Side chain choices for a minibinder against an HPr domain-containing protein

Target sequence: MLTVTILLDSVEKVQRFVSTISKYSCGFDVESGYSCVDGKSLVGLFSLDISKPLQLTINDGEGEIEDVLRDIQEFMEY

Starting binder sequence: SYEAERAEVFKFYNKIMEEIKQSLKKEGVTEEDYEHFIRLLEMLRSLLIPFSPEKVKKVEDLIAETKRMLGEHKANN

Predicted structure:
């Protein structure tokens, strides 16, 4: 599994993020503080404080991980 | 532009409506969940006002139904 930091600080970014990752079969967990939600769930993501950086964990991403990272690069914080 | 904004709001509408409807069918929906769904639907309603009275009405209907379910949940717990 791989953990990266993302910033989804607008409605548009959340929508694009979900659309982007939804085509992949791997798991996406997004955490903020003590909360953890499914990264493919708009309703879930909007329960978090999206104004702050979030922790994304990618699970079971064998064969897809490089494509996922390429596609979500615009959301990543370094 | 108006057309680009409308398209994005309609994509948001489609996804949120589907997710909330599916969530409401599941067991274990909490009072906090109902309240979160209502708040998100109210935001969606506001976004739709410039673009679709039809979709505004559909969102209003789901808000009303979700509020009824919340009231029933409170009465049973």
């Amino acid at each position: 599994m791989l953990t990266v930091t993302i910033l989804l600080d607008s409605v548009e970014k959340v929508q694009r993020f979900v659309s982007t990752i939804s085509k992949y079969s791997c798991g996406f967990d997004v955490e903020s503080g003590y909360s953890c939600v499914d990264g493919k769930s708009l309703v879930g993501l909007f329960s978090l404080d999206i104004s702050k950086p979030l922790q994304l964990t990618i699970n079971d991403g064998e064969g897809e991980i490089e494509d996922v990272l390429r596609d979500i690069q615009e959301f990543m914080e370094y | 532009s108006y057309e680009a904004e409308r398209a994005e709001v309609f994509k948001f509408y489609n996804k949120i409506m589907e997710e909330i409807k599916q969530s409401l069918k599941k067991e274990g929906v909490t009072e906090e969940d109902y309240e979160h769904f209502i708040r998100l639907l109210e935001m969606l309603r506001s976004l739709l006002i410039p673009f679709s009275p039809e979709k505004v009405k559909k969102v209003e209907d789901l808000i009303a139904e979700t509020k009824r379910m919340l009231g029933e949940h409170k009465a049973n717990n």

The target is an HPr domain-containing protein from Eubacteriales, possibly one domain of a larger chain, and the binder has 77 residues. The site is mostly helical, with hydrophobic target residues Val11, Leu42, Val43 and Phe46 alongside polar Gln15, Ser41 and Ser47. The starting binder meets it with Glu8, Phe12, Lys15, Ile16, Glu19 and Ile20 from its first helix, and His36, Phe37 and Leu40 from its second.

Every structure and effect described here is a computed prediction, and none is a measurement. Each step makes an edit to the best design so far, the incumbent, and is judged against it.

The first step is Glu8Thr, in the first helix, and it comes out far behind in the prediction. Glu8 hydrogen bonds with target Gln15, partly through backbone, whereas the threonine variant cannot be placed reliably on the target. Threonine is shorter and less comfortable in a helix, and either property could contribute.

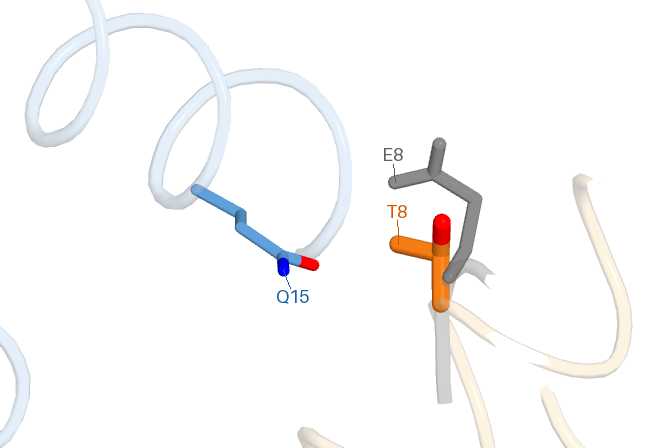
Glu8Thr beside target Gln15, with the old side chain in gray, the new one in orange and the target residue in blue. In every panel, a dashed line is a polar contact in that particular model; a bond that most other predictions lack is treated as absent in the text.

Lys11His, a turn along the same helix, is predicted to weaken binding. Lys11 only grazes target Gln15, yet with histidine the model is unsure how the proteins fit together. So marginal a contact does not explain the loss.

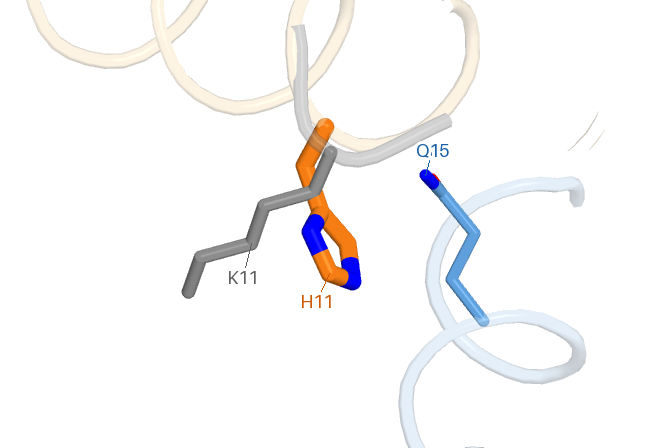
Lys11His, shown with target Gln15.

With Phe37Leu, in the second helix, the design is much less likely to bind, by the model. Phe37 rests against target Val43, and no dependable arrangement emerges with leucine. Both residues are hydrophobic, which suggests that the size or flat shape of the ring matters.

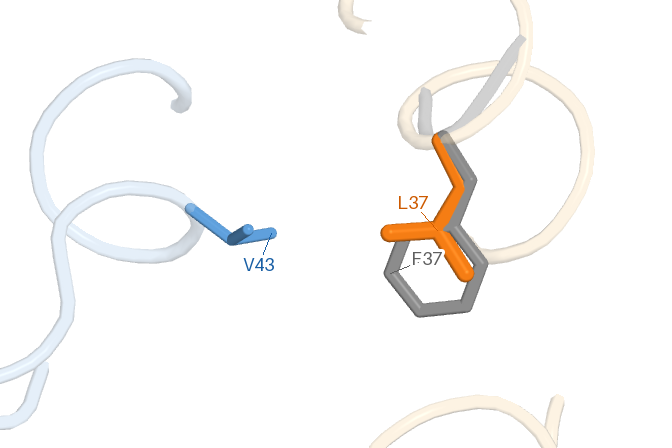
Phe37Leu near target Val43, with the variant overlaid on the incumbent's pose.

Leu40Asp, also in the second helix, is predicted to weaken binding sharply. Leu40 lies against target Val43 and Phe46, while the aspartate variant has no trustworthy placement. The likely cost is that a carboxylate would have to shed water to face side chains that offer it no hydrogen bonds.

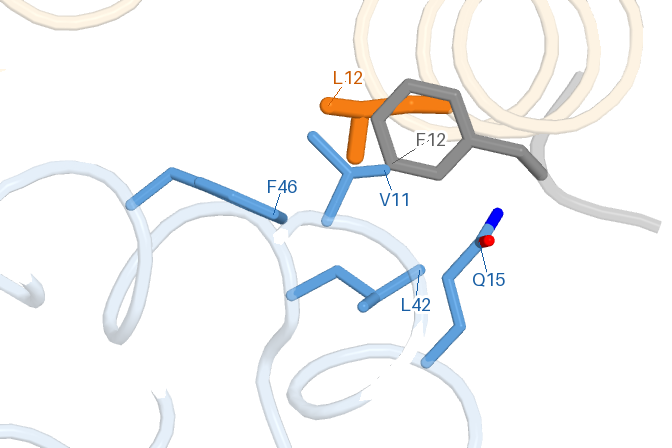
Leu40Asp superimposed on the incumbent's pose, with target Val43 and Phe46.

Back in the first helix, Ile20Lys falls far behind in the prediction. Ile20 is another hydrophobic neighbour of target Val43, and swapping it for lysine leaves the complex uncertain. A flexible, charged side chain may suit that surface poorly, or it may disturb the binder's own packing.

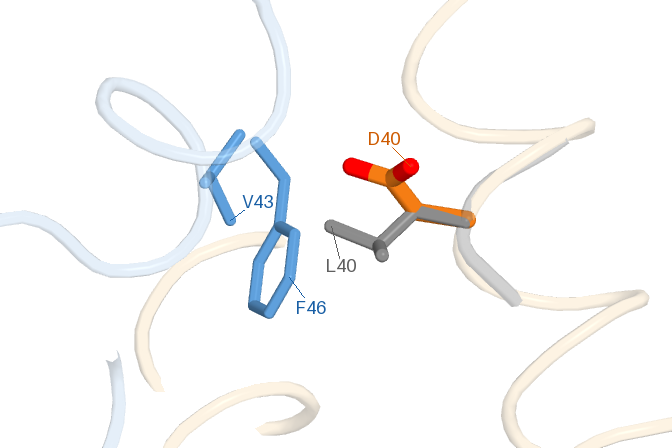
Ile20Lys and target Val43, with the variant set onto the incumbent's pose.

Glu8Phe makes the design far less likely to bind, by the model. A phenyl ring cannot stand in for glutamate as a hydrogen bond partner for target Gln15, and no clear binding mode results. Taken with the threonine result, this suggests that the position prefers a long polar side chain.

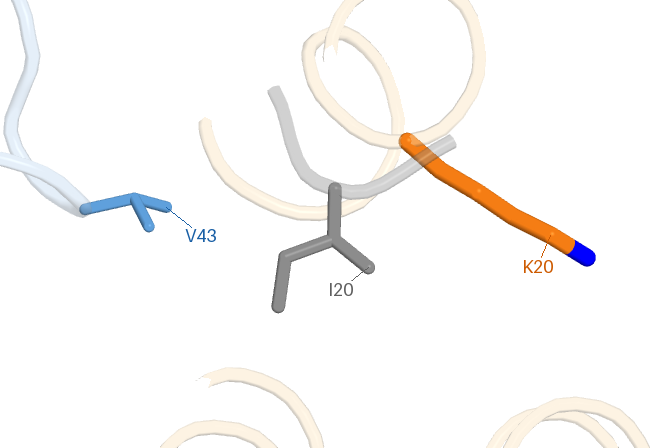
Glu8Phe overlaid on the incumbent's pose, with target Val11, Glu12 and Gln15.

Next is Leu40Phe, which is predicted to weaken binding greatly. The residue facing target Val43 and Phe46 stays hydrophobic, but the model can no longer position the binder with confidence. Since aspartate also loses here, the position probably needs leucine's shape as well as its nonpolar character.

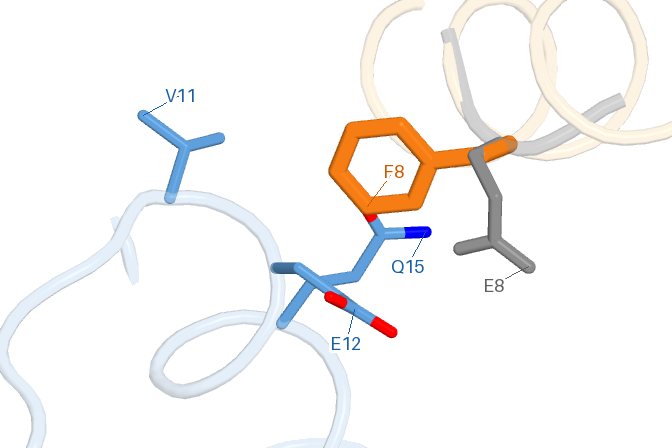
Leu40Phe placed on the incumbent's pose, beside target Leu42, Val43 and Phe46.

Lys15Met, in the first helix, ends up well behind in the prediction. Lys15 leans on target Val18 and Leu42. Methionine has a similar reach without the charge and might seem a natural partner for both, but its complex is unresolved. The old contacts do not account for this result.

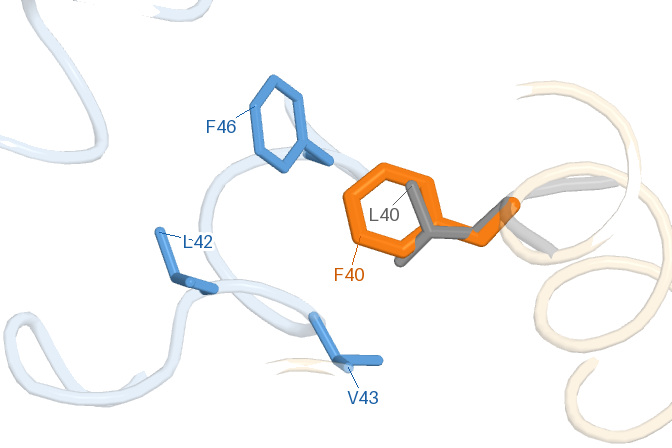
Leu40Phe placed on the incumbent's pose, beside target Leu42, Val43 and Phe46.



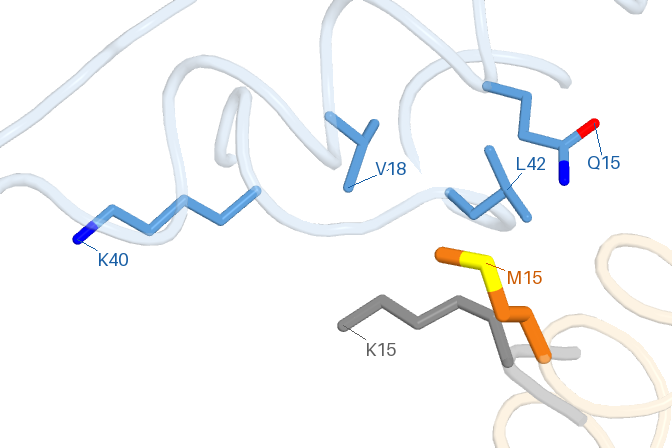
Lys15Met among target Gln15, Val18, Lys40 and Leu42.

Phe12Leu and Phe12Asn, each tried separately in the first helix, are both predicted to weaken binding severely. The ring of Phe12 spans target Val11, Leu42 and Phe46, and neither replacement gives a reliable complex. Leucine is smaller, and asparagine is both smaller and polar, so presumably neither covers that patch as well.

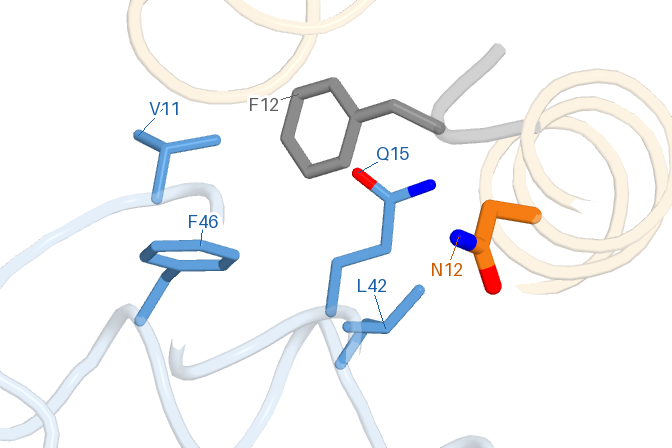
Phe12Asn with target Val11, Gln15, Leu42 and Phe46.

Lys15Asp comes out far ahead in the prediction and becomes the incumbent. Where lysine touches target Val18 and Leu42, aspartate touches only Leu42. Binder Phe12 loses its contact with target Leu42, and binder Ile20 its contact with target Val43. Binder Glu8 now sits against target Glu12, bringing like charges together. These shifts do not obviously explain a gain. Given the methionine result, simply removing the positive charge seems insufficient, and a short or acidic side chain may be what helps.

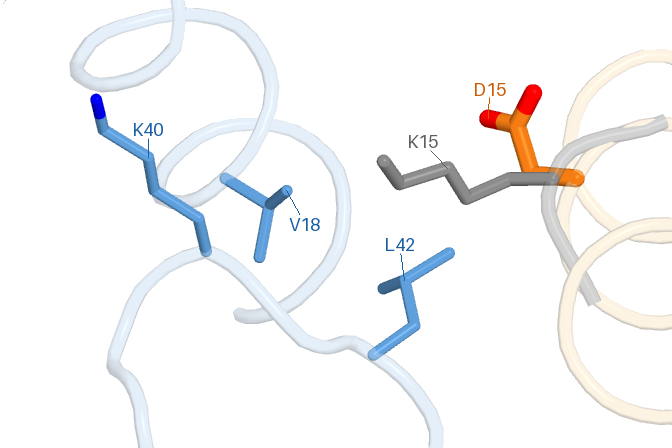
Lys15Asp with target Val18, Lys40 and Leu42.

On the Asp15 background, His36Thr is much less likely to bind, by the model. From the second helix, His36 hydrogen bonds to the backbone of target Val43 and lies against target Phe46 and Ser47. The threonine variant has no dependable placement, perhaps because its short side chain cannot reach as far as the ring does.

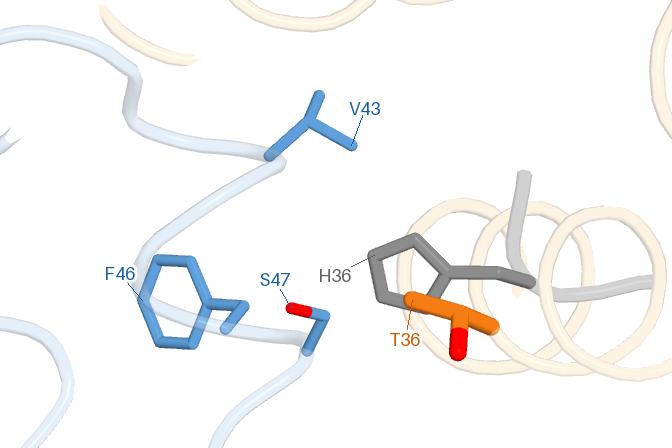
His36Thr facing target Val43, Phe46 and Ser47.

Phe12Tyr is predicted to weaken binding substantially. In the incumbent, Phe12 contacts target Val11, Gln15 and Phe46, and adding just a hydroxyl makes the complex uncertain. There may be no room for that group, or no partner to compensate for burying it.

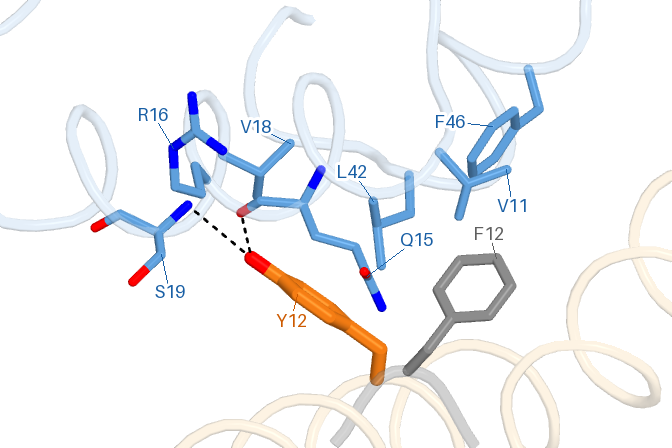
Phe12Tyr amid target residues including Val11, Gln15, Leu42 and Phe46.

Glu19His, in the first helix, lands far behind in the prediction. Glu19 hydrogen bonds to target Ser41 and to the backbone of target Leu42 and Val43, while nestling against Ser41 and Val43. With histidine the model finds no convincing fit. A carboxylate suits the exposed backbone NH groups at the start of a helix, and histidine probably cannot accept the same set of bonds.

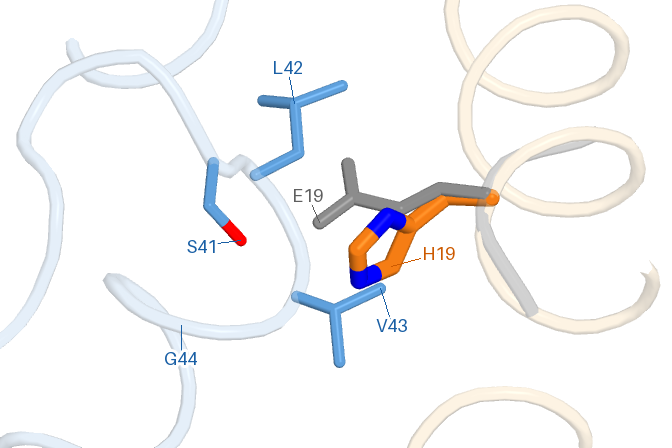
Glu19His overlaid on the incumbent's pose, with target Ser41, Leu42, Val43 and Gly44.

With Phe12Ser, the design is far less likely to bind, by the model. Serine offers little to replace the ring's contacts with target Val11, Gln15 and Phe46, and the binder's position becomes unclear. Together with leucine, asparagine and tyrosine, it points to a need for a large, entirely nonpolar ring.

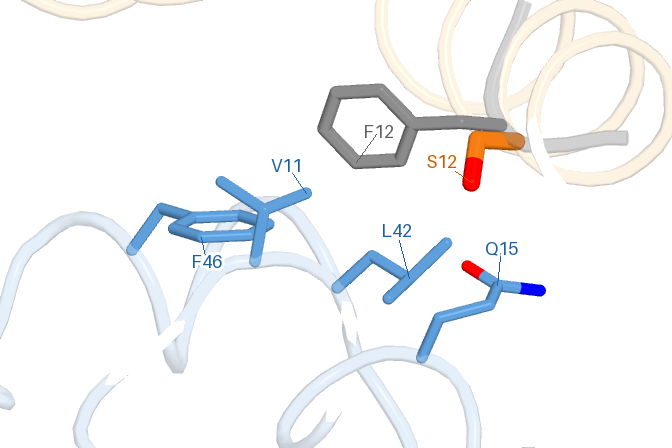
Phe12Ser beside target Val11, Gln15, Leu42 and Phe46.

His36Ser is predicted to weaken binding heavily. Like threonine, serine yields no reliable complex. A small hydroxyl side chain apparently cannot do both of histidine's jobs, bonding to the backbone of target Val43 and covering target Phe46 and Ser47.

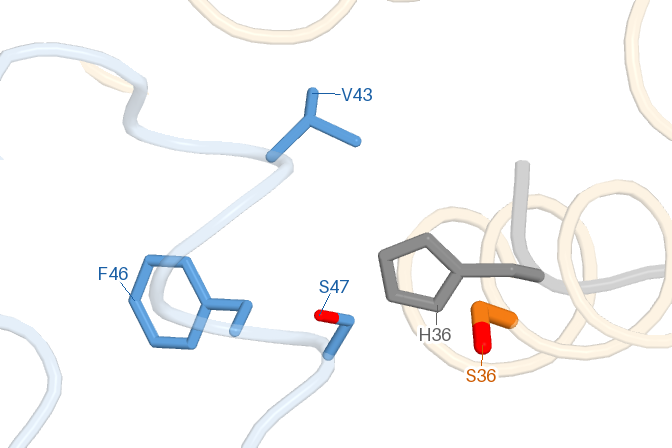
His36Ser with target Val43, Phe46 and Ser47.

Ile16Trp, in the first helix, comes out a long way behind in the prediction. Ile16 sits against target Leu42, and the model cannot settle on an arrangement with tryptophan. The bulky indole may crowd this part of the interface.

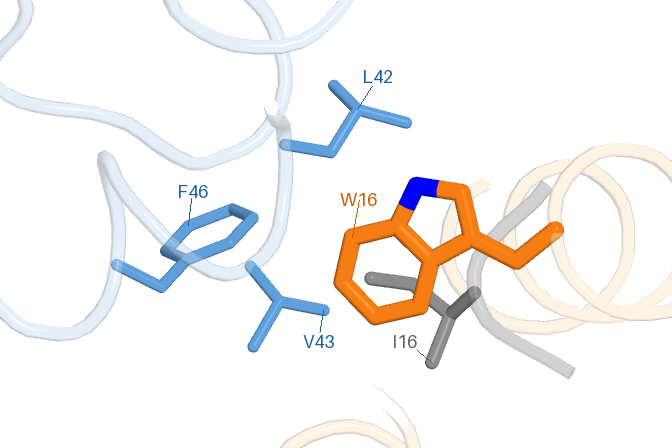
Ile16Trp near target Leu42, Val43 and Phe46.

Ile16Leu is predicted to strengthen binding, and it joins Asp15 in the incumbent. Leucine keeps the contact with target Leu42, which now touches binder Phe12 again and largely parts from binder Asp15. Leucine has the same volume as isoleucine but branches farther from the backbone and favors helices more. It may therefore improve the fit without the bulk of tryptophan.

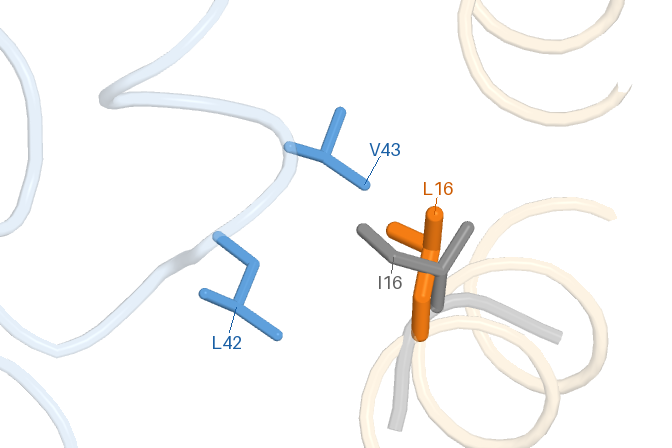
Ile16Leu with target Leu42 and Val43.

Asp15Leu leaves the design much less likely to bind, by the model, so aspartate stays. Asp15 only brushes target Gln15, Ser19 and Leu42. Leucine makes a fuller contact with Leu42, but the backbone hydrogen bond between binder Glu8 and target Gln15 disappears. As with methionine, a hydrophobic residue seems unwelcome here, possibly because it nudges the helix away from a better position.

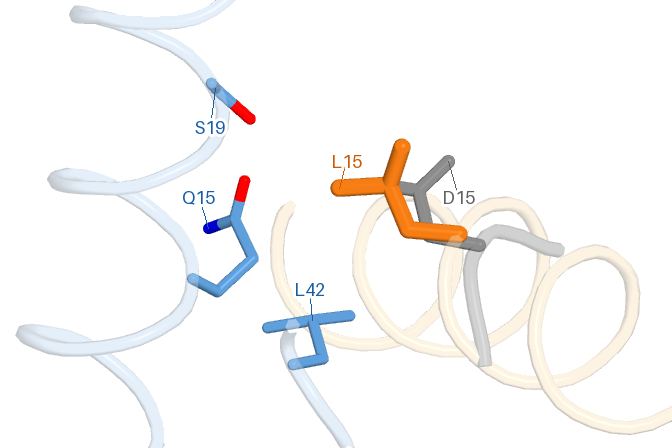
Asp15Leu beside target Gln15, Ser19 and Leu42.

The best design overall is Lys15Asp+Ile16Leu, which has a confidently modelled interface and is far ahead of the start in the prediction.

Its sequence: SYEAERAEVFKFYNDLMEEIKQSLKKEGVTEEDYEHFIRLLEMLRSLLIPFSPEKVKKVEDLIAETKRMLGEHKANN

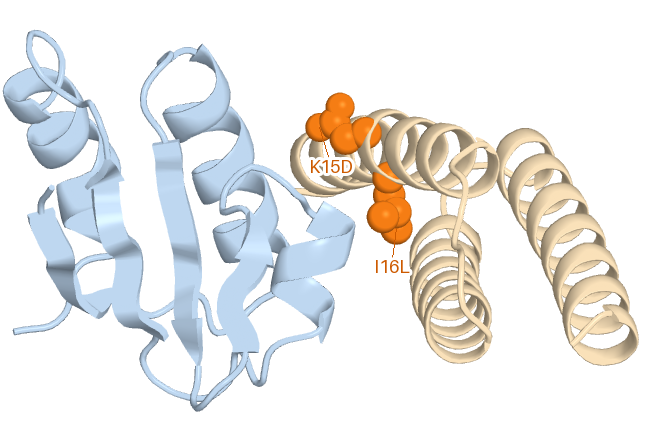
The final complex, with the target in pale blue, the binder in pale orange and the side chains from Lys15Asp+Ile16Leu as orange spheres.

For this target, the predictions favor a closely fitted hydrophobic face. Binder Phe12 covers target Val11, Gln15, Leu42 and Phe46, and binder Leu16 meets target Leu42. From the binder's second helix, Phe37 and Leu40 cover target Val43, with Leu40 also reaching target Phe46. Binder Met43, which is never varied, contacts target Val11 and Phe46. Around that face, the model prefers specific polar residues on the binder: Glu19 for target Ser41 and the adjoining backbone, His36 for the backbone of target Val43, and Glu8 beside target Gln15.

At binder position 15, the predictions favor aspartate over lysine, methionine or leucine, even though it makes little contact. They argue against shrinking the rings at 12, 36 and 37, adding a hydroxyl at 12, putting bulky aromatics at 16 or 40, introducing charge at 20 or 40, and giving up the glutamates at 8 and 19.